# Side-chain changes in a minibinder against a PadR-domain protein

The target is the transcription regulator PadR N-terminal domain-containing protein from Actinomycetes.

Target sequence: MAGALTPLAVSVLALLAERAMHPYEMYQLLLDRHEDELVKVRPGSLYHTVERLDGLGHVRACGTERSGNRPERTTYEITSTGRAALRWRLLEMLNAPVNEYPEFPVALSESHNLPADQVVNQLTDRVHALEGEIDRLTDFIDQARADDVPETYWCAADYLRAVQRAERDWIATLIHRLEHQELAWPHHSKS

Starting binder sequence: PLEEFASRFSEESQAELRRLFHERFGPGADFEDFVYQVFFALENETDDAPEEWQDLFDDFVFGP

This is the structural model for those sequences.
Amino acid sequence: MAGALTPLAVSVLALLAERAMHPYEMYQLLLDRHEDELVKVRPGSLYHTVERLDGLGHVRACGTERSGNRPERTTYEITSTGRAALRWRLLEMLNAPVNEYPEFPVALSESHNLPADQVVNQLTDRVHALEGEIDRLTDFIDQARADDVPETYWCAADYLRAVQRAERDWIATLIHRLEHQELAWPHHSKS
Amino acid sequence: PLEEFASRFSEESQAELRRLFHERFGPGADFEDFVYQVFFALENETDDAPEEWQDLFDDFVFGP
Repeated sequence: MAGALTPLAVSVLALLAERAMHPYEMYQLLLDRHEDELVKVRPGSLYHTVERLDGLGHVRACGTERSGNRPERTTYEITSTGRAALRWRLLEMLNAPVNEYPEFPVALSESHNLPADQVVNQLTDRVHALEGEIDRLTDFIDQARADDVPETYWCAADYLRAVQRAERDWIATLIHRLEHQELAWPHHSKS
Repeated sequence: PLEEFASRFSEESQAELRRLFHERFGPGADFEDFVYQVFFALENETDDAPEEWQDLFDDFVFGP
């Protein structure tokens, strides 16, 4: 809750555990490493996250280039309390599942309010979108493997792809059952 | 959110952000509302602030 490290905060601390750097460099590294597939990142939220970590004592300024009237290139380093916070948060995130309350299961639970053919049409478009996302993750993984990147750096993308494949497959099965009337449906035109 | 903005940025930086805001959105645009909504979104980890306002803040913190 309050005080828990966000996923972006974890990513920032992990970068600073490698070496000191400024937020612009952190942002570029997150993008270069395709970490934006895992965490939502904008320059403003990254800047805010670094400032919050500094306020908590998990990072500190160790070099500053300040010029003009813009917020500036302060180099940050991780502190010993920051290293401890990173370790404990990672253990917690790996151990404890969190309900993120995705909207799609809500839509599924109420889809009986629609005619079956309309549900099929929308789910078919969703399957195509999922296939596009699966292909994008596959391209990333294939490139990482071609570049001999160790698996530890792309296994999270492989996890995401596996989850999206399971969703795609489950939905394809539902579509088939609706198309072949293998599932009772309150709003269908049985001929 | 206004208090956090005032405490995090120098008076020079605040003046520059205000100048950039009015340059992009016009002299009648509500700068205090911009600060409030952007910082509320940051503090609450939401995307509720207008996209173009968030874009300006992103540009401001990382420069051109």

All structures and binding effects described here are computed predictions, not experimental observations.

## The target's Asn69–Pro71 loop and His48 helix

The first design makes the change Ser13Thr in binder helix 2, where the serine hydrogen-bonds to the backbone of target Asn69. Predicted affinity stays level with the starting design, which remains the incumbent, or best so far. Threonine rests against target Asn69 and Pro71 without the hydrogen bond, so added packing may offset the polar loss.

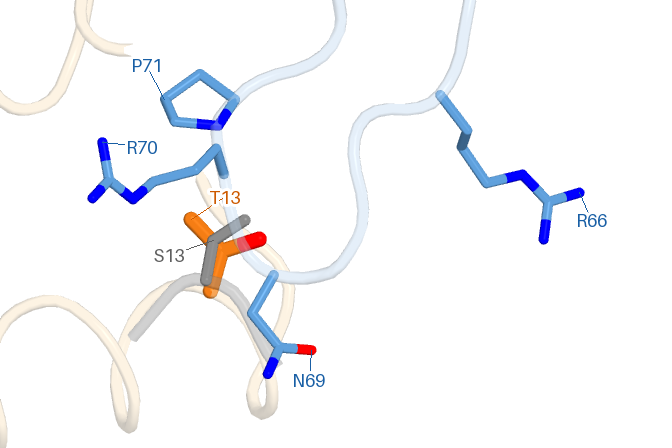
Ser13Thr, with the old side chain in gray, the new in orange, and target Arg66, Asn69, Arg70 and Pro71 in blue. The close-ups each come from a single predicted structure, whose polar contacts are dashed; the description keeps to bonds found in a majority of the models.

Leu20Trp/Phe60Asn replaces a helix 2 leucine that grazes target Arg70 and a helix 4 phenylalanine that lies against target Arg70 and Pro71. Engagement is predicted to fade sharply. The variant cannot be placed reliably on the target, and the effect of added bulk cannot be separated from that of the lost ring.

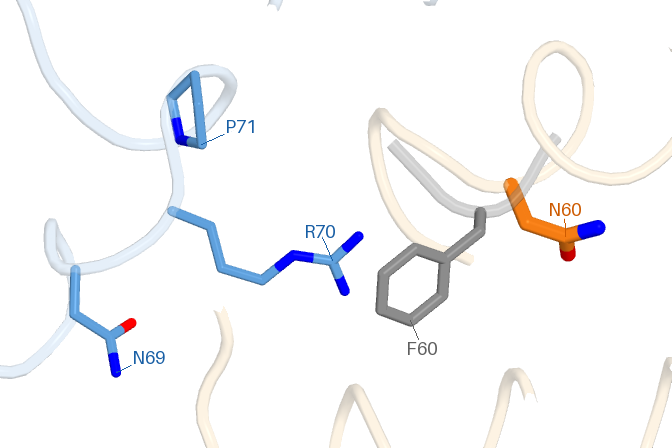
Phe60Asn beside target Asn69, Arg70 and Pro71.

Leu20Gly/Leu42Phe removes the same peripheral side chain and enlarges Leu42, which meets target Ser45 and His48 from binder helix 3. The computed verdict is detrimental. Phe42 keeps both partners and adds target Gly44, while binder Glu45 gains a hydrogen bond to target Thr6. However, binder Ser13, Glu16 and Phe60 each lose an interaction with target Asn69 or Arg70. Glycine may loosen helix 2, or the larger ring may shift the binder.

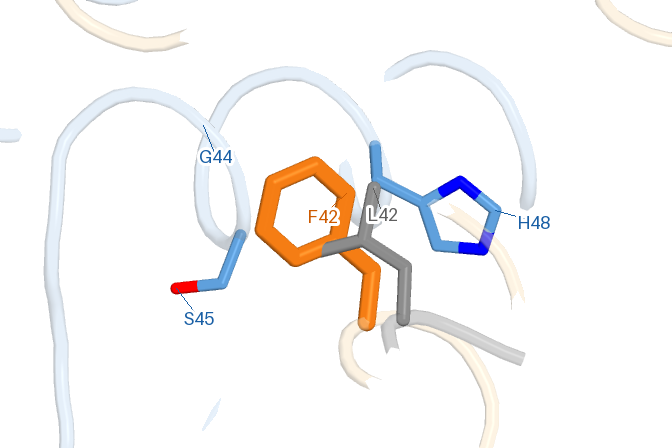
Leu42Phe beside target Gly44, Ser45 and His48.

Gln54Leu/Phe60Trp alters two helix 4 residues, the first touching target Arg42 and the second target Arg70 and Pro71. Predicted affinity falls steeply relative to the incumbent. No dependable binding geometry emerges; tryptophan may be too large for the site beside the loop, although this pair does not isolate it.

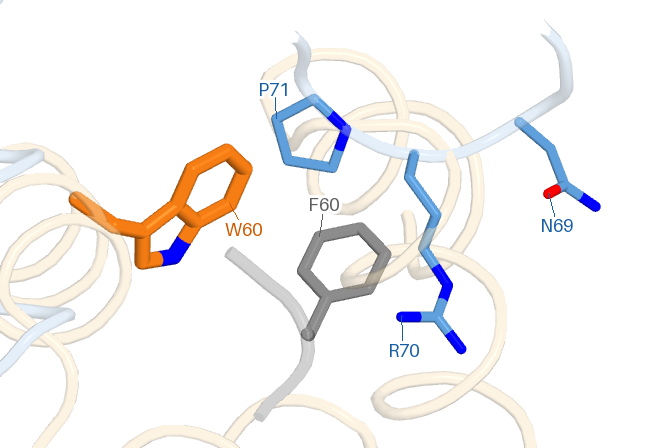
Phe60Trp laid onto the earlier design's pose, with target Asn69, Arg70 and Pro71.

Thr46Asn changes a binder loop residue with no persistent target contact. Modelled engagement remains steady, and the change is not kept. Asparagine likewise finds no partner, which probably explains the indifference, although binder Glu43 loses its contact with target His48.

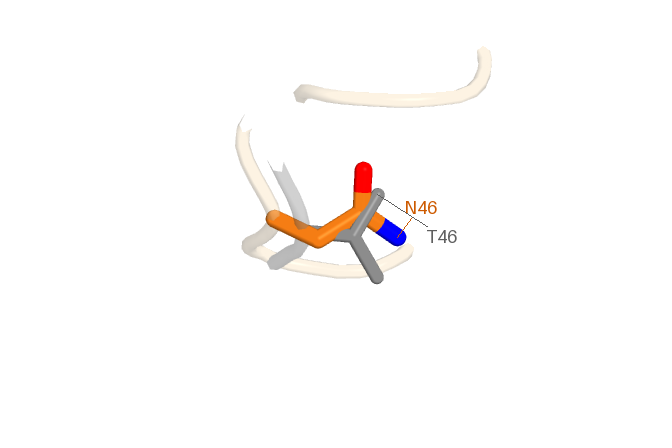
Thr46Asn, with no target residue near enough to be drawn.

## Binder helices 3 and 4

Asp55Glu/Val61Met lengthens two helix 4 side chains: an aspartate salt-bridged to target Arg42 and a valine seated against target Pro43 and Tyr47. The pair is predicted to be detrimental, and its placement is uncertain. Since charge and hydrophobic character are preserved, length or shape probably matters at one or both sites.

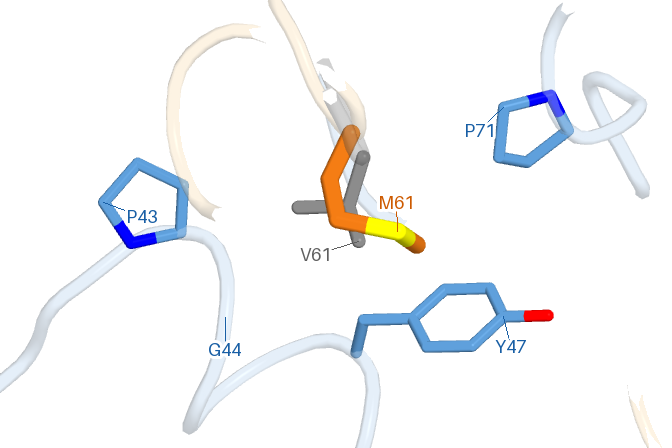
Val61Met among target Pro43, Gly44, Tyr47 and Pro71.

Asp55Ser/Phe62Asn replaces that aspartate together with the binder ring that contacts target Pro23, Tyr24, Tyr27 and Pro43. Computed affinity falls. There is no trustworthy pose to inspect, but small neutral polar residues would be expected to give up both the charge pairing and the cover over this hydrophobic patch.

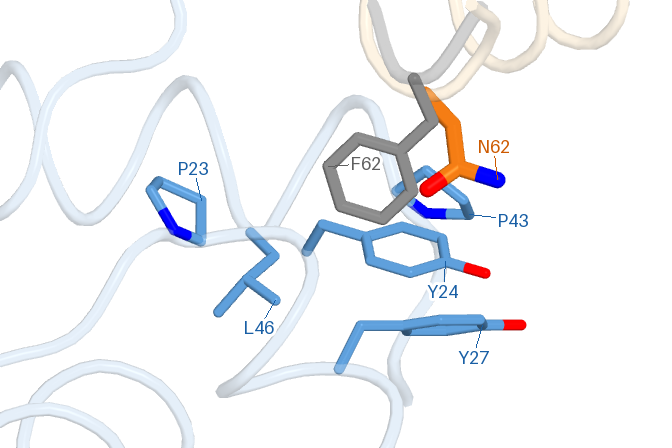
Phe62Asn facing target Pro23, Tyr24, Tyr27 and Pro43.

Leu42Ala shortens the binder leucine lying across target Ser45 and His48. Engagement is expected to fade. Alanine reaches only His48, and binder Glu16 loses its salt bridge to target Arg70, while binder Glu45 gains a hydrogen bond to target Thr6 and a contact with target Leu8. In this sequence background, the losses appear to outweigh the gains.

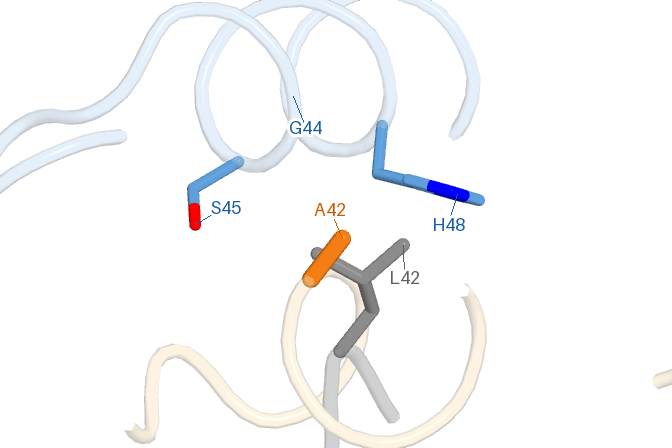
Leu42Ala beside target Gly44, Ser45 and His48.

Glu4Ala/Gln54Phe changes a helix 1 glutamate that brushes target His48 and the glutamine alongside target Arg42. The predicted effect is inconsequential, so the incumbent stands. Ala4 makes no lasting contact and Phe54 still leans on Arg42, suggesting that this contact does not require a polar side chain.

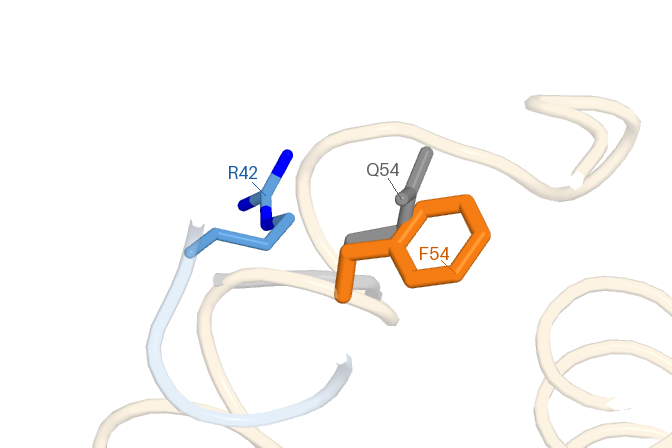
Gln54Phe next to target Arg42.

Leu20Tyr/Val61His puts rings in place of the binder leucine near target Arg70 and the valine against target Pro43 and Tyr47. Predicted affinity drops far below the incumbent's, with no well-defined complex. Histidine may be too polar or bulky for the valine's niche, though the tyrosine could also contribute.

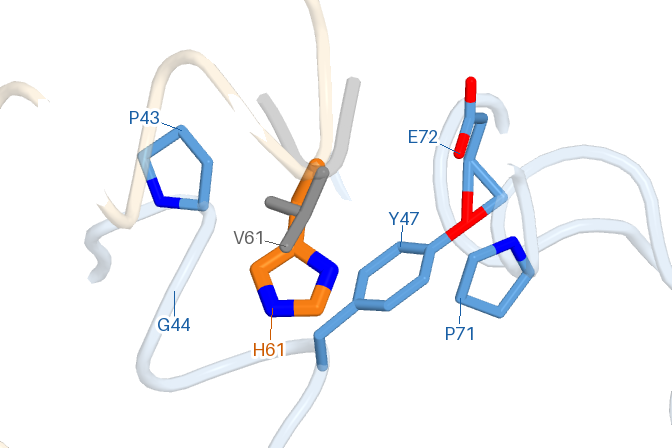
Val61His among target Pro43, Gly44, Tyr47 and Pro71.

Phe60Ser changes only the binder residue resting on target Arg70 and Pro71. Modelled engagement fades greatly, and the binder has no reliable pose. This single change shows that position 60 matters in itself. A phenyl ring offers a broad surface to proline and to the long arginine side chain, which serine presumably cannot replace.

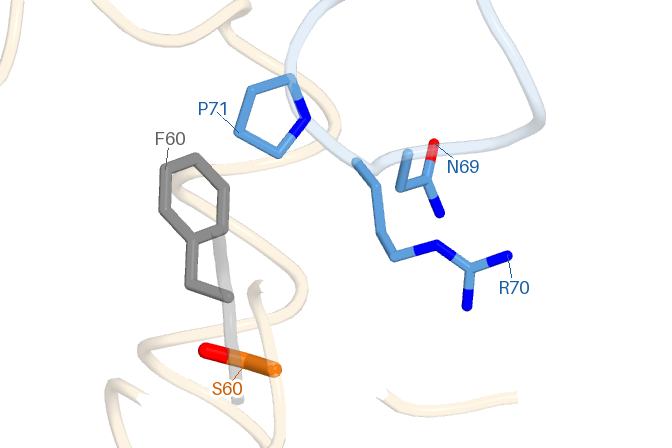
Phe60Ser beside target Asn69, Arg70 and Pro71.

Phe60Tyr/Phe62Thr adds a hydroxyl to that ring and replaces the one covering target Pro23, Tyr24, Tyr27 and Pro43. The prediction is unfavorable, and the new contacts cannot be assigned. Lost aromatic surface at position 62 is a plausible cause, leaving open whether tyrosine alone would be tolerated at 60.

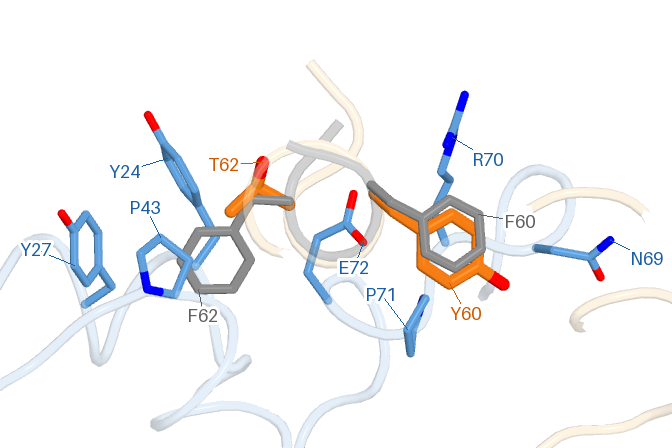
Phe60Tyr/Phe62Thr with target Tyr24, Tyr27, Pro43, Arg70 and Pro71.

Leu20Val/Phe57Ile alters the binder leucine at the edge of target Arg70 and the helix 4 ring lying over target Gly44. Expected affinity falls. Neither new residue holds a target contact. Glycine leaves the target backbone exposed to a flat ring, which isoleucine may be too short to imitate; both replacements are also β-branched and may suit their helices less well.

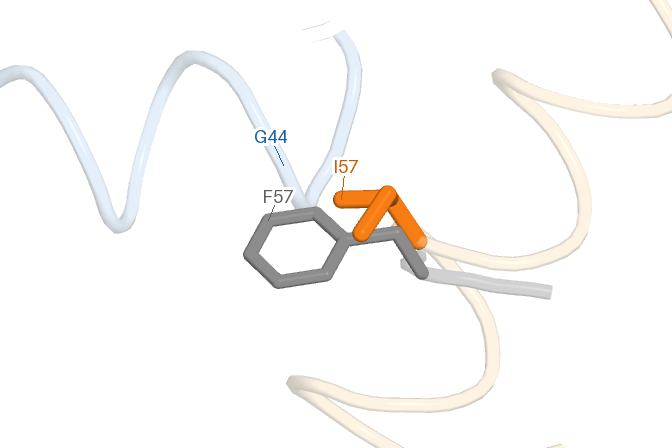
Phe57Ile opposite target Gly44.

## The target's Arg42–Glu51 surface and the neighboring loop

Arg8Met/Gln54Leu replaces a helix 1 arginine, which hydrogen-bonds to target His48 and touches Glu51, and the glutamine against target Arg42. Predicted affinity rises, and this design becomes the incumbent. Met8 lies against target Tyr47, His48 and Glu51, while Leu54 preserves the Arg42 contact. Binder Glu4 gains a hydrogen bond to target His48 as binder Glu43 loses touch with it.

Flexible, nonpolar methionine may suit these aromatic neighbors, and leucine the aliphatic stem of Arg42, but neither can be credited alone. Leucine's presence here does suggest that tryptophan was the liability in Gln54Leu/Phe60Trp.

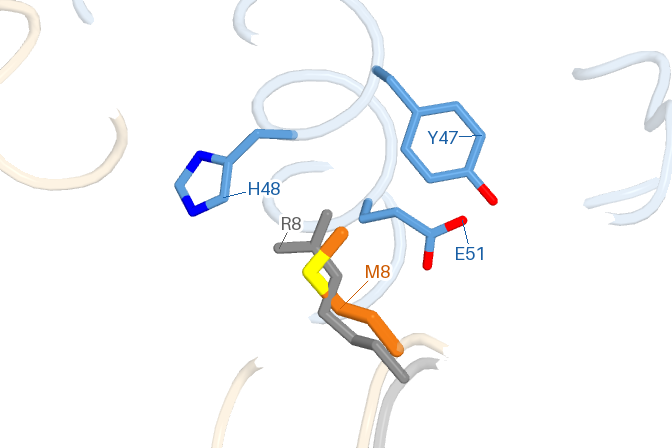
Arg8Met beside target Tyr47, His48 and Glu51.

Phe57Tyr adds a hydroxyl to the binder ring over target Gly44. Engagement is predicted to intensify, and the change is carried forward. Tyr57 retains Gly44 and also touches and hydrogen-bonds to target His48, which gives up its bond to binder Glu4. Binder Leu42 additionally reaches target Arg42 and Gly44. Tyrosine probably helps by keeping the flat ring that isoleucine lacks while adding a well-placed polar group.

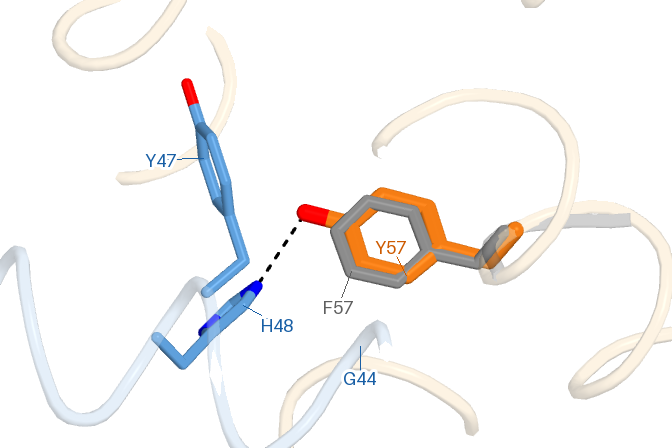
Phe57Tyr with target Gly44, Tyr47 and His48.

Ser13Ala removes a binder hydroxyl that, in the incumbent, bonds to the backbone of target Asn69 and Arg70. The computed verdict is inconsequential, and serine stays. Alanine simply rests against Arg70. Together with Ser13Thr, this suggests that these hydrogen bonds bring little net benefit, perhaps because water can satisfy the same groups.

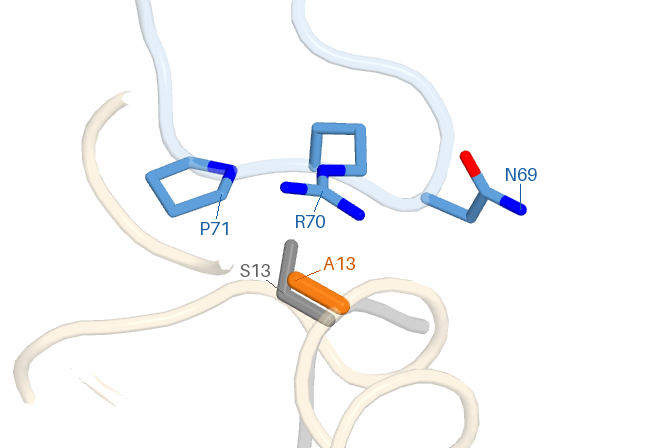
Ser13Ala beside target Asn69, Arg70 and Pro71.

Phe9Leu changes a binder loop residue that contacts both target Tyr47 and Pro71. Modelled affinity falls sharply. Leucine holds neither partner, and the losses spread: binder Phe39 leaves target His48, binder Leu42 leaves target Arg42, and the Tyr57 hydrogen bond disappears. The ring apparently spans the target's helix and loop, helping to position the rest of the binder.

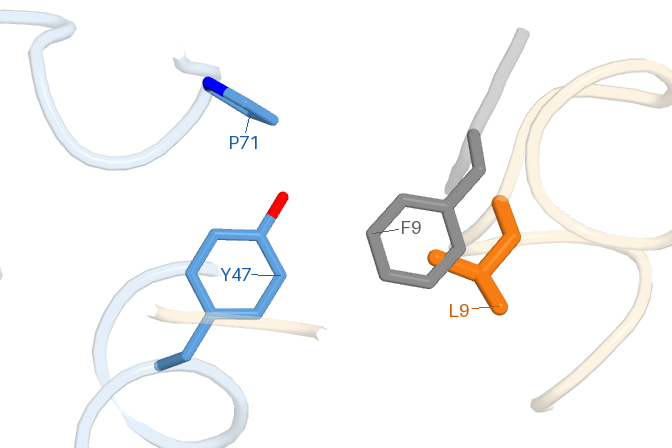
Phe9Leu near target Tyr47 and Pro71.

Glu4Asp/Leu42Ala shortens the binder glutamate that now only skims target His48 and the leucine touching target Arg42, Gly44, Ser45 and His48. The pair is predicted to be beneficial and is kept. Asp4 has no stable partner, Ala42 touches only His48, and binder Glu43 regains contact with that histidine.

These contacts do not readily explain the gain, given that Leu42Ala alone was unfavorable earlier. Met8 and Tyr57 may alter what fits around His48, or Asp4 may contribute indirectly.

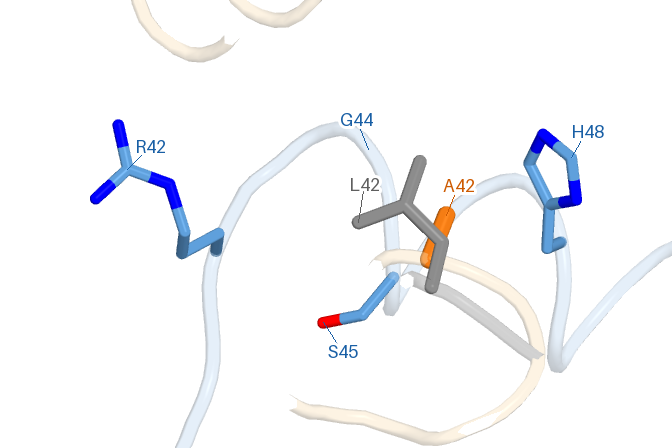
Leu42Ala with target Arg42, Gly44, Ser45 and His48.

## The interface as a whole

The best design overall is Glu4Asp/Arg8Met/Leu42Ala/Gln54Leu/Phe57Tyr, which is predicted to bind far better than the start and has a confidently modelled interface.

Final binder sequence: PLEDFASMFSEESQAELRRLFHERFGPGADFEDFVYQVFFAAENETDDAPEEWLDLYDDFVFGP

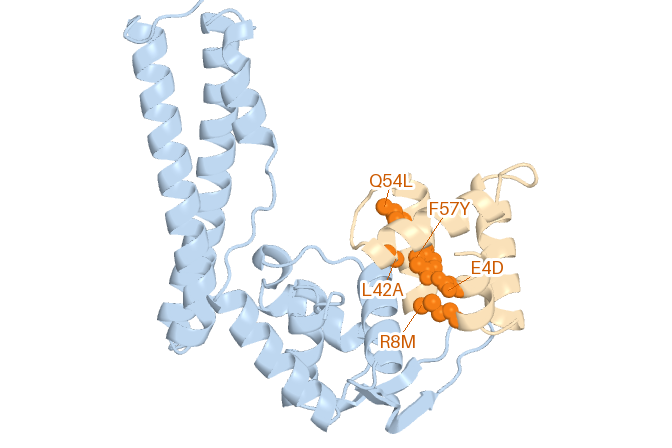
The final complex, with the target in pale blue, the binder in pale orange and side chains that differ from the start as orange spheres.

The predictions favor a binder that covers the target's prolines and tyrosines with nonpolar side chains. The clearest cases are binder Phe9, against target Tyr47 and Pro71, and binder Phe60, against target Arg70 and Pro71. Paired changes also support, less directly, a compact valine at binder position 61 and a phenylalanine at 62.

Around target His48, the predictions favor tyrosine at binder position 57, which combines packing with a hydrogen bond, and methionine at 8, tested alongside leucine at 54. Alanine at 42 is favored only in company with the other retained changes. Acidic binder residues complement the surrounding positive charge: Asp47, Glu51, Asp55 and Asp58 pair with target Arg42, Asp47 also with Lys40, and Glu43 and Glu45 with target Arg52, although no design tests these individually.

Binder positions 13 and 46 tolerate the modest changes tried, and 54 accepts nonpolar residues. The predictions argue against removing the rings at 9 and 60 and, with less certainty, against losing those at 57 and 62, enlarging Phe60 to tryptophan, or putting a longer or more polar side chain at 61.